The target is the cell division protein SepF from an unclassified Candidatus Margulisiibacteriota bacterium.

Target sequence: MMENAKAFFGLDLDITGSKQTTRPVAQISIIEPRSFLEAESIASLLLDRTPVLINLAHIDDHEGNRLLEFLAGSLFAIDGEMVRVSKLIYLTSPSSTAINYVEKSQ

Starting nanobody, numbered sequentially along the chain: QVQLVESGGGLVQAGDSLRLSCAASGRTLNTAKIGWFRQALGKEREFVAVIDWFDGTTYYTDSVKGRFTISRDNAKNTVYLQMNSLKPEDTAVYYCARVFFASEDTASRAELYDYWGQGTQVTVSS

Predicted structure:
């Protein structure tokens, strides 16, 4: 699907001579925000269909909760999702990228 | 967007048990902590208990340890507060509240919580 939409990258490493469009590996941005001031830049990545892993280790609880609430609203608007990975780490994803959390046995 | 509705309050006698329910809705419920707070007439709202939806970790204020149990039901998106051996000093309006994350030092701080229910009255007569 969408080989045509990705043809604008044009040239790739297909050495066999066949005209095959190779897409870049999907990327995930890892961000360690320090304040709510970074909320708009993170939301912009999600609007650009880039998943974002958010590490709250360097933000105080109030600012971090405010940031997550802002992002939850943004994700709702684009039908994306948020998954908590650990106590301070959240994975956010636009609707174009699914998240599958593989649970360990308990 | 998050909605929290408490139920299960009422008038009981000292020594009785009561179970409160907090029905929650919203897209990010399972990424959060749900806490119970209470406010007696003329007093500040005080922390009672919290459960972390992610790992099931619980924490209680000292005055309720051994008597109250917080739990969750994933299928119903509901958090419960089972209150046993009730005392007149447990009389209060009980609120459930939501926060995404909090350290142990901050989980008891009401101002950190961003969504609150309307509360349910619990009255314990002697």
């Amino acid at each position: 699907m969408m080989e045509n939409a990705k043809a604008f990258f044009g040239l790739d490493l297909d050495i066999t001579g066949s005209k095959q469009t190779t897409r870049p590996v999907a990327q995930i941005s890892i961000i360690e925000p320090r304040s709510f001031l970074e909320a708009e830049s993170i939301a912009s990545l999600l609007l650009d269909r880039t998943p974002v892993l958010i590490n709250l280790a360097h933000i105080d609880d109030h600012e971090g909760n405010r940031l997550l609430e802002f992002l939850a609203g943004s994700l709702f608007a684009i039908d994306g999702e948020m998954v908590r990975v650990s106590k301070l780490i959240y994975l956010t994803s636009p609707s174009s990228t699914a998240i599958n959390y593989v649970e360990k046995s308990q | 967007q998050v909605q929290l509705v408490e139920s299960g309050g009422g008038l009981v006698q000292a020594g009785d048990s009561l179970r409160l329910s907090c029905a929650a809705s919203g897209r990010t419920l399972n990424t959060a902590k749900i806490g119970w707070f209470r406010q007696a007439l003329g007093k500040e709202r005080e922390f009672v208990a919290v459960i972390d939806w992610f790992d099931g970790t619980t924490y209680y204020t000292d005055s309720v340890k051994g008597r109250f149990t917080i739990s969750r039901d994933n299928a119903k998106n509901t958090v419960y507060l089972q209150m046993n051996s009730l005392k007149p000093e447990d009389t209060a309006v009980y609120y459930c509240a939501r926060v995404f994350f909090a350290s142990e030092d901050t989980a008891s701080r009401a101002e950190l919580y961003d969504y609150w229910g309307q509360g349910t009255q619990v009255t314990v007569s002697s």

Every structure and every effect on binding described here comes from computation, not from an experiment.

## Trial 1: V99I

The V99I variant of the binder is predicted to keep about the same affinity. Val99, in CDR3, only grazes the target's Asn65. Isoleucine, one carbon larger, rests against it, while the binder's Leu112 loses contact with the target's Asp61. These changes may offset each other. The parent sequence, the best design so far and the basis of each trial, remains the starting nanobody.

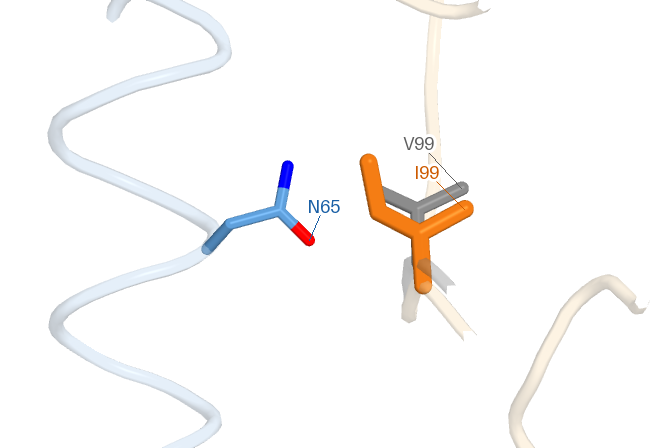
V99I beside the target's Asn65, with the old side chain in gray, the new one in orange and the target in blue. Throughout, dashed lines are the polar contacts of just the one model drawn; the text counts only contacts that most of the models share.

## Trial 2: Y115A

In the calculations, Y115A appears to be neutral for binding. Tyr115 of CDR3 lies against the target's Glu69 and hydrogen-bonds to it. Alanine makes no lasting contact, and the salt bridge from the binder's Arg98 to Glu69 also disappears. These interactions may contribute little overall, perhaps because water can replace them. The swap is not kept.

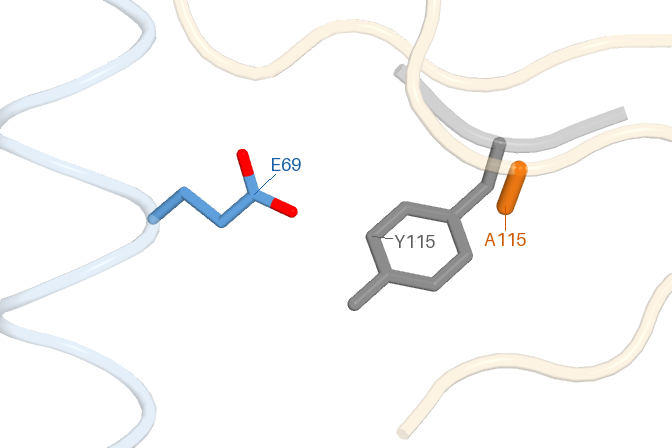
Y115A with the target's Glu69.

## Trial 3: D55E

D55E is predicted to weaken binding to the target. Asp55, in CDR2, just brushes the target's Lys87. The longer glutamate keeps the negative charge and settles against that lysine, but the binder's Thr31 loses its packing against the target's Tyr90. Closer contact with an opposite charge is no guarantee of improvement, and Asp55 stays.

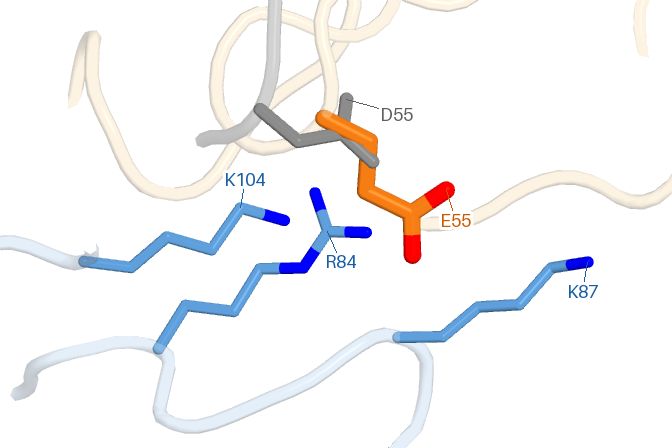
D55E with the target's Arg84, Lys87 and Lys104.

## Trial 4: F101D

Think of F101D as a large downgrade to predicted binding. Phe101 of CDR3 nestles among the target's Leu56, Asp61, Gly64, Asn65, Leu68 and Leu88, and makes a backbone hydrogen bond to Asn65. With aspartate, the complex cannot be modelled reliably. The likely reason is that a small, charged group neither fills this leucine-lined site nor suits the nearby Asp61. Phe101 stays.

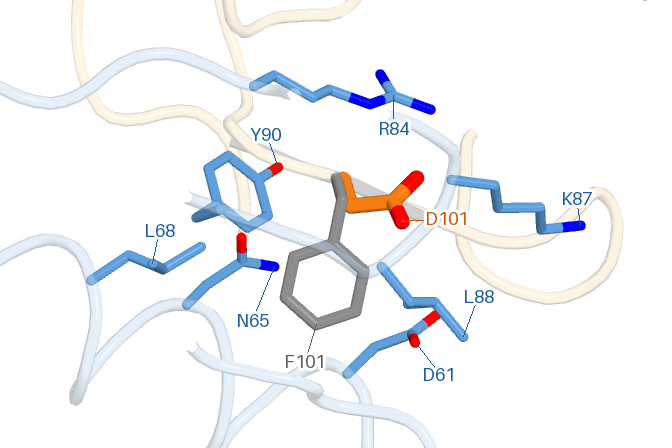
F101D with target residues including Asp61, Asn65, Leu68 and Leu88.

## Trial 5: V99R

The V99R variant loses much of its predicted affinity. Valine has only marginal contact with the target's Asn65, yet replacing it with arginine leaves the binder's placement uncertain. A long, charged side chain may disturb the stretch of CDR3 that presents Phe100 and Phe101. The swap is dropped.

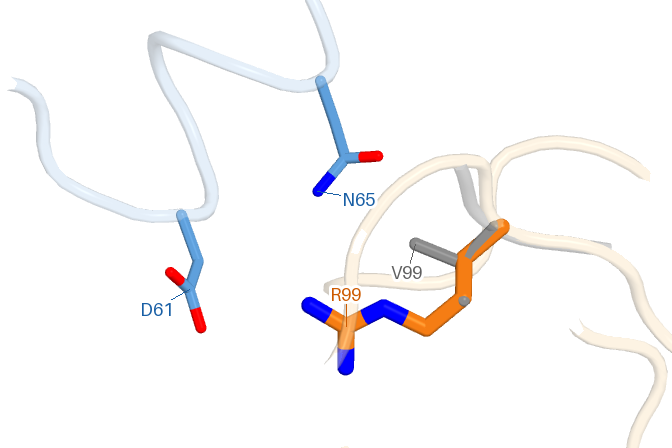
V99R, laid onto the parent's pose, with the target's Asp61 and Asn65.

## Trial 6: D55S

By computation, D55S appears to compromise binding. Serine removes the negative charge that sits at the edge of the target's Lys87, and no dependable binding arrangement emerges. Charge alone cannot explain this position, since glutamate also fares worse. Aspartate's particular combination of length and charge may suit CDR2, and the parent sequence retains it.

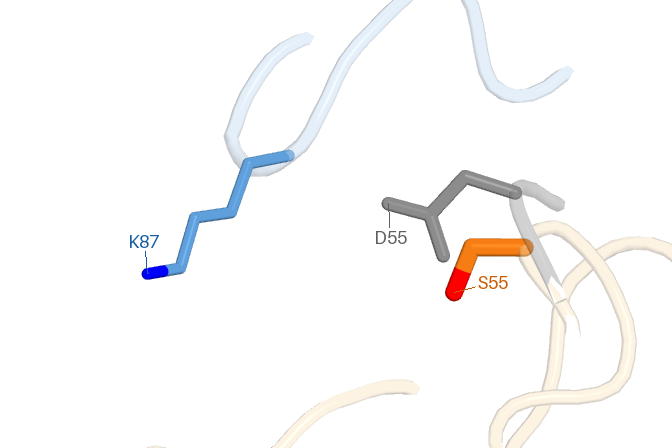
D55S with the target's Lys87.

## Trial 7: T31P

T31P weakens modelled binding to the target. Thr31, in CDR1, lies against the target's Val83, Arg84 and Tyr90, and its backbone hydrogen-bonds to Tyr90. Proline keeps only the packing with Tyr90. It has no backbone NH and restricts the loop's shape, either of which could cost the hydrogen bond.

The effects spread further. The binder's Arg27 loses its salt bridge to the target's Asp79 and its hydrogen bond to the Gly80 backbone. The binder's Arg98 parts from the target's Glu69, and its Lys33 comes near the target's Arg84, another positive charge. Thr31 stays.

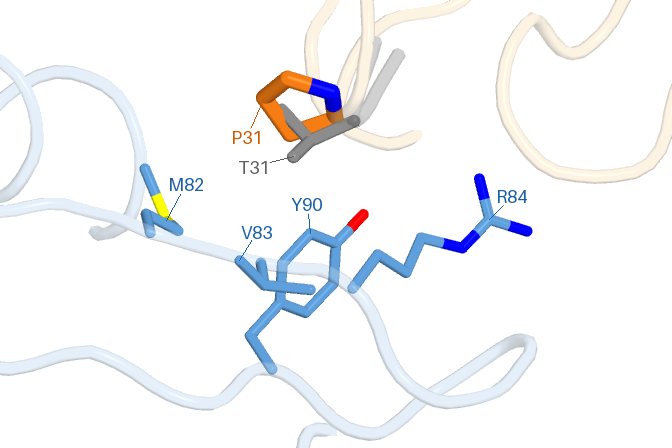
T31P with the target's Met82, Val83, Arg84 and Tyr90.

## Trial 8: F54L

Count F54L as a large upgrade to predicted binding. Phe54 of CDR2 rests on the target's Arg84, Val85, Ser86 and Tyr101, whereas leucine sits against Ser86 and Lys87. The binder's Arg27 gives up its salt bridge to the target's Asp79, and its Thr31 no longer packs against the target's Tyr90.

These losses make the gain hard to explain from contacts alone. A smaller, more flexible hydrophobic side chain may fit this end of the target's strand better than a rigid ring. The F54L variant becomes the parent sequence.

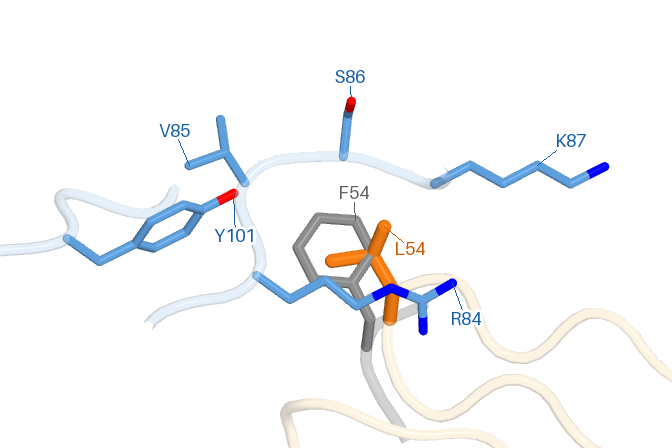
F54L with the target's Arg84, Val85, Ser86, Lys87 and Tyr101.

## Trial 9: N30S

The N30S variant is expected to hold roughly the affinity of the new parent sequence. At this CDR1 position, both asparagine and serine only skim the target's Arg84. Exchanging small polar residues at the rim of the interface seems to matter little, and the swap is not carried forward.

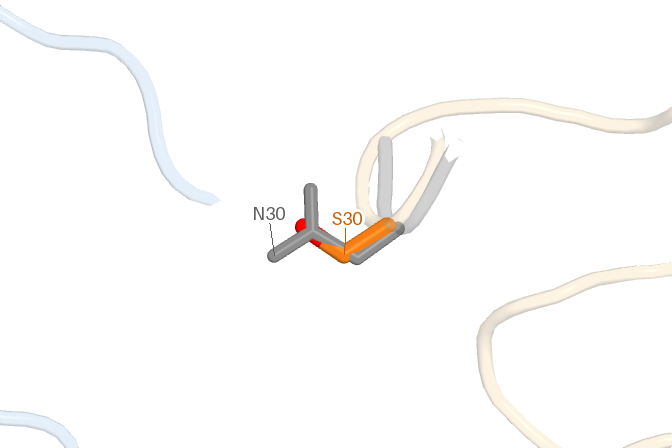
N30S, with no target residue close enough to be drawn.

## Trial 10: T31L

In the model, T31L appears to be neutral for binding. In the current parent sequence, Thr31 contacts the target's Arg84 and keeps its backbone hydrogen bond to Tyr90. Leucine preserves both and also reaches the target's Met82 and Val83. The added hydrophobic contact brings no clear benefit, though the comparison with proline suggests that preserving the backbone interaction helps. Thr31 stays.

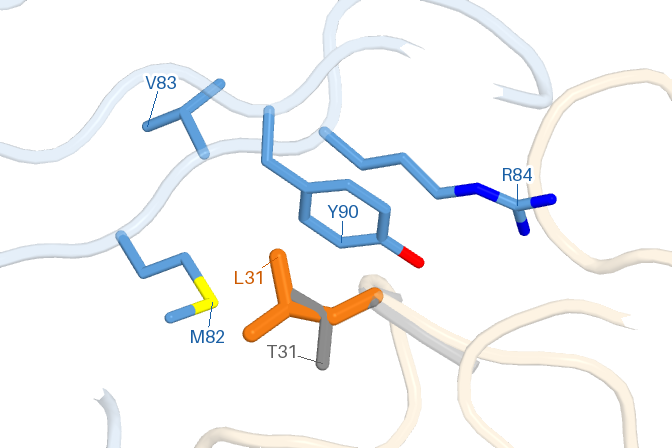
T31L with the target's Met82, Val83, Arg84 and Tyr90.

## Trial 11: T31Y

T31Y greatly weakens predicted binding to the target. Tyrosine keeps threonine's contact with the target's Arg84 and its backbone hydrogen bond to Tyr90, and adds packing against Met82 and Tyr90. Elsewhere, the binder's Asp114 presses against the target's Glu69, bringing negative charges together.

That repulsion, or strain from accommodating a ring where leucine fits, could be responsible. An intact backbone bond is evidently not enough, and the swap is dropped.

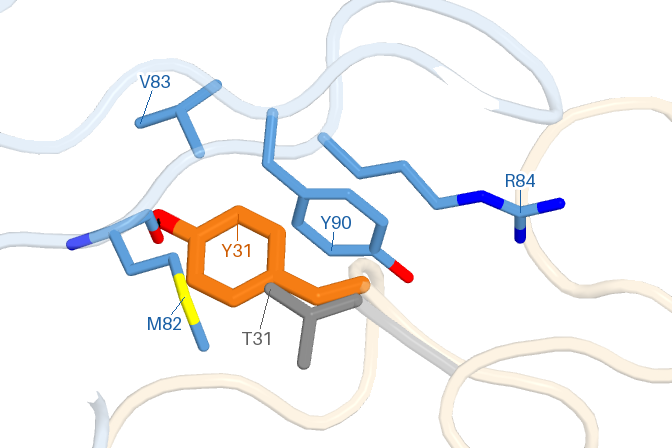
T31Y with the target's Met82, Val83, Arg84 and Tyr90.

## Trial 12: L112S

Think of L112S as a major downgrade to computed binding. Leu112 of CDR3 covers the target's Asp61 and His62, at the start of a helix, while serine holds no consistent contact with the target. Even polar residues offer surfaces for a leucine to lean on, and serine is probably too short to reach them. Leu112 stays.

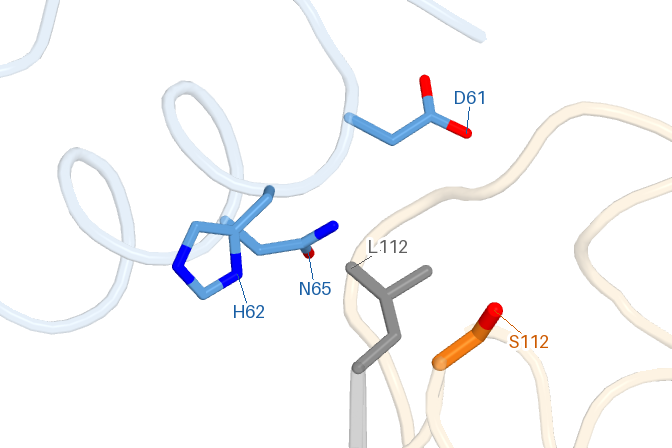
L112S with the target's Asp61, His62 and Asn65.

## Trial 13: S103N

The S103N variant suffers a large loss of predicted affinity. Ser103, in CDR3, hydrogen-bonds to the target's Asp61 through both backbone and side chain. Asparagine loses these bonds and hardly meets Asp61. The binder's Phe100 also loses packing against the target's Tyr90, and its Asp114 moves against the target's Glu69. Asparagine can donate hydrogen bonds, but its larger amide probably cannot reproduce serine's close geometry. Ser103 stays.

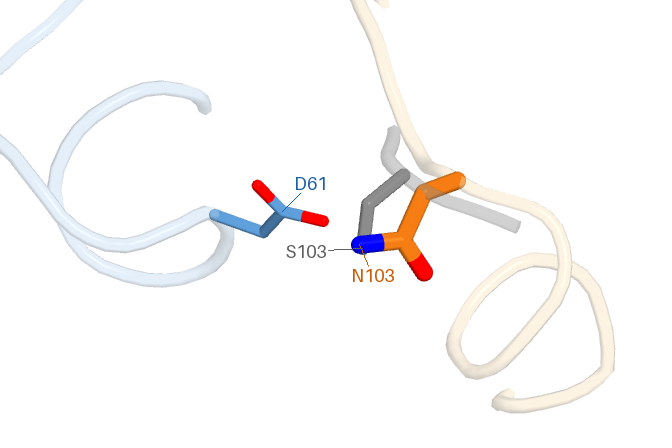
S103N with the target's Asp61.

## Trial 14: V99T

By computation, V99T appears to compromise binding severely. Threonine has nearly valine's shape, with a hydroxyl replacing a methyl, yet the binder no longer finds a well-defined position on the target. Valine's faint contact with the target's Asn65 does not explain this. Since isoleucine is tolerated and arginine is not, hydrophobic character here may help organize CDR3. The swap is dropped.

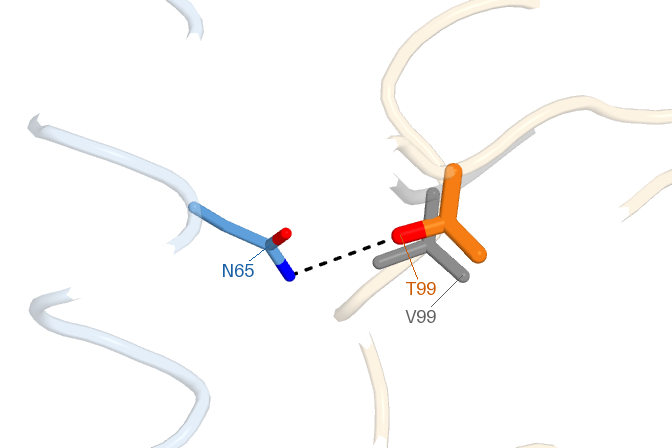
V99T with the target's Asn65.

## Trial 15: V99P

V99P is predicted to weaken binding sharply. Valine's light contact with the target's Asn65 again gives way to a complex too uncertain to interpret. Proline is nonpolar, but it constrains the backbone and removes an NH. Together, the swaps here suggest that CDR3 needs a branched hydrophobic residue with an ordinary backbone. Val99 stays.

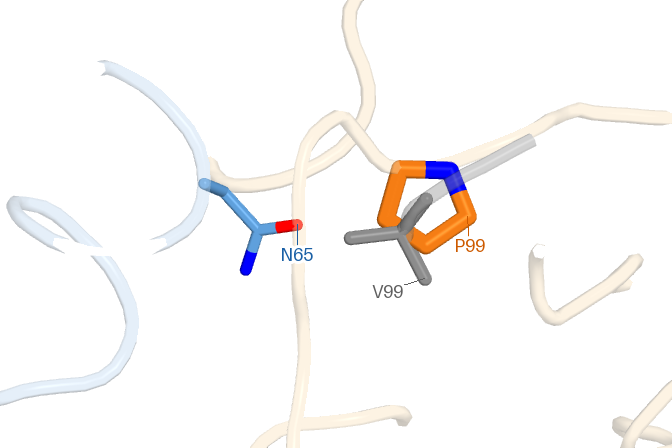
V99P, laid onto the parent's pose, with the target's Asn65.

## Trial 16: S103V

Regard S103V as a large downgrade to modelled binding. Valine touches the target's Asp61 but makes neither serine's side-chain hydrogen bond nor its backbone one. A nonpolar group is a poor partner for a carboxylate. Both valine and asparagine lose these bonds, which points to a need for serine's small size and well-placed hydroxyl. The parent sequence is unchanged.

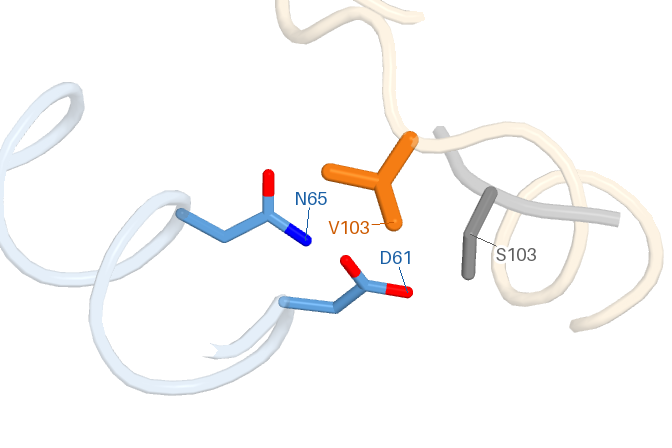
S103V, with the old binder laid onto the new pose, beside the target's Asp61 and Asn65.

## Trial 17: D114R

The D114R variant is predicted to lose a great deal of affinity. Asp114 of CDR3 sits near the target's Glu69, so reversing its charge might be expected to turn repulsion into attraction. Instead, the binder adopts a different pose, with arginine against the target's Phe76. Aspartate may support the loop's shape in a way that target contacts do not reveal. Asp114 stays.

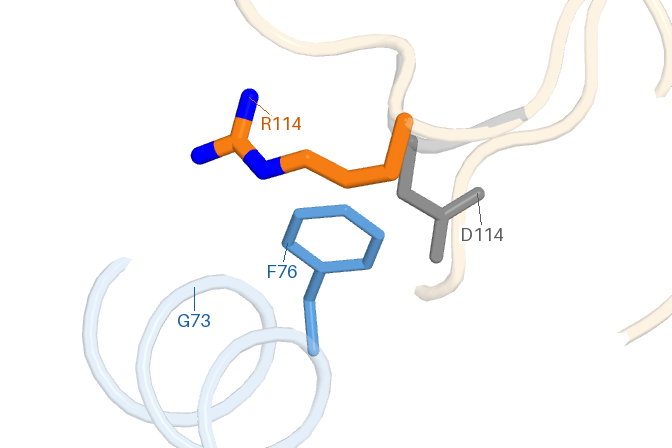
D114R, with the old binder laid onto the new pose, beside the target's Gly73 and Phe76.

## Trial 18: K33T

In the calculations, K33T appears to boost binding. Lysine and threonine at this CDR1 position both make only glancing contact with the target's Arg84, but the binder's Val99 now rests against the target's Asn65. Removing a long, positive side chain near Arg84 may ease repulsion and let CDR3 settle closer. The swap is kept.

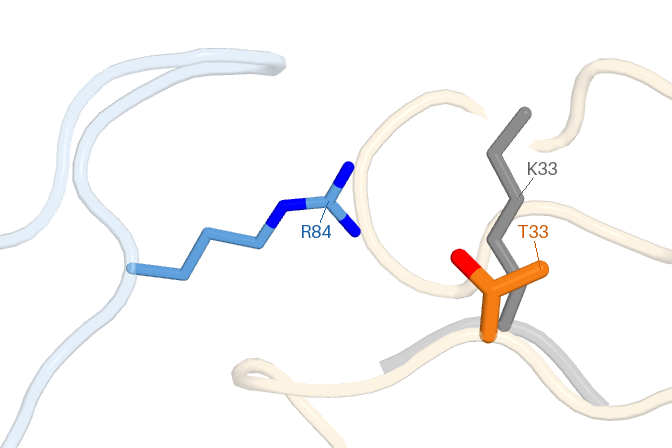
K33T with the target's Arg84.

## What this target wants

The best design combines F54L and K33T. Its predicted binding is far better than that of the starting nanobody, and its modelled interface is of moderate confidence.

Final sequence: QVQLVESGGGLVQAGDSLRLSCAASGRTLNTATIGWFRQALGKEREFVAVIDWLDGTTYYTDSVKGRFTISRDNAKNTVYLQMNSLKPEDTAVYYCARVFFASEDTASRAELYDYWGQGTQVTVSS

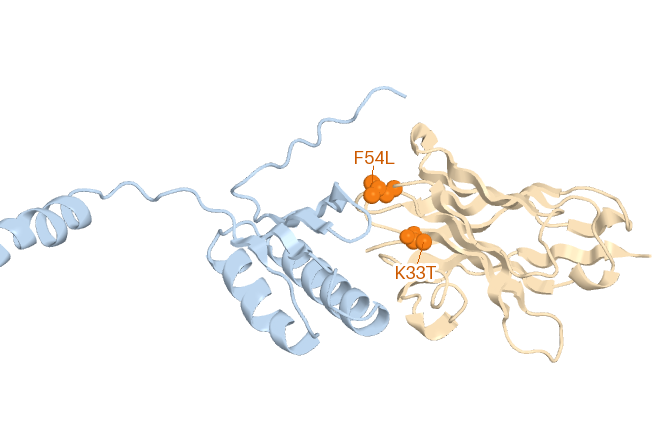
The final complex, with the target in pale blue, the binder in pale orange and the side chains changed by F54L and K33T as orange spheres.

Along the target's helix, the predictions favor preserving the core of CDR3. That means a large hydrophobic Phe101 among the target's leucines, a small hydrogen-bonding Ser103 at its Asp61, and Leu112 over its Asp61 and His62. Valine or isoleucine suits binder position 99. The binder's Phe100, never swapped, lies against the target's Leu68, Glu69 and Tyr90, with backbone hydrogen bonds to Asn65 and Tyr90.

Along the target's strands, the predictions favor leucine over phenylalanine at binder position 54, threonine over lysine at 33, aspartate at 55, and threonine or leucine at 31. The binder's Asp52, also untested, forms salt bridges with the target's Arg84 and Lys87. Binder positions 30 and 115 tolerate the smaller residues tried.

The predictions discourage polar residues or proline at binder position 99, aspartate at 101, larger side chains at 103, serine at 112, and proline or tyrosine at 31. They also favor keeping the binder's Asp114 over reversing its charge, despite the nearby Glu69 of the target.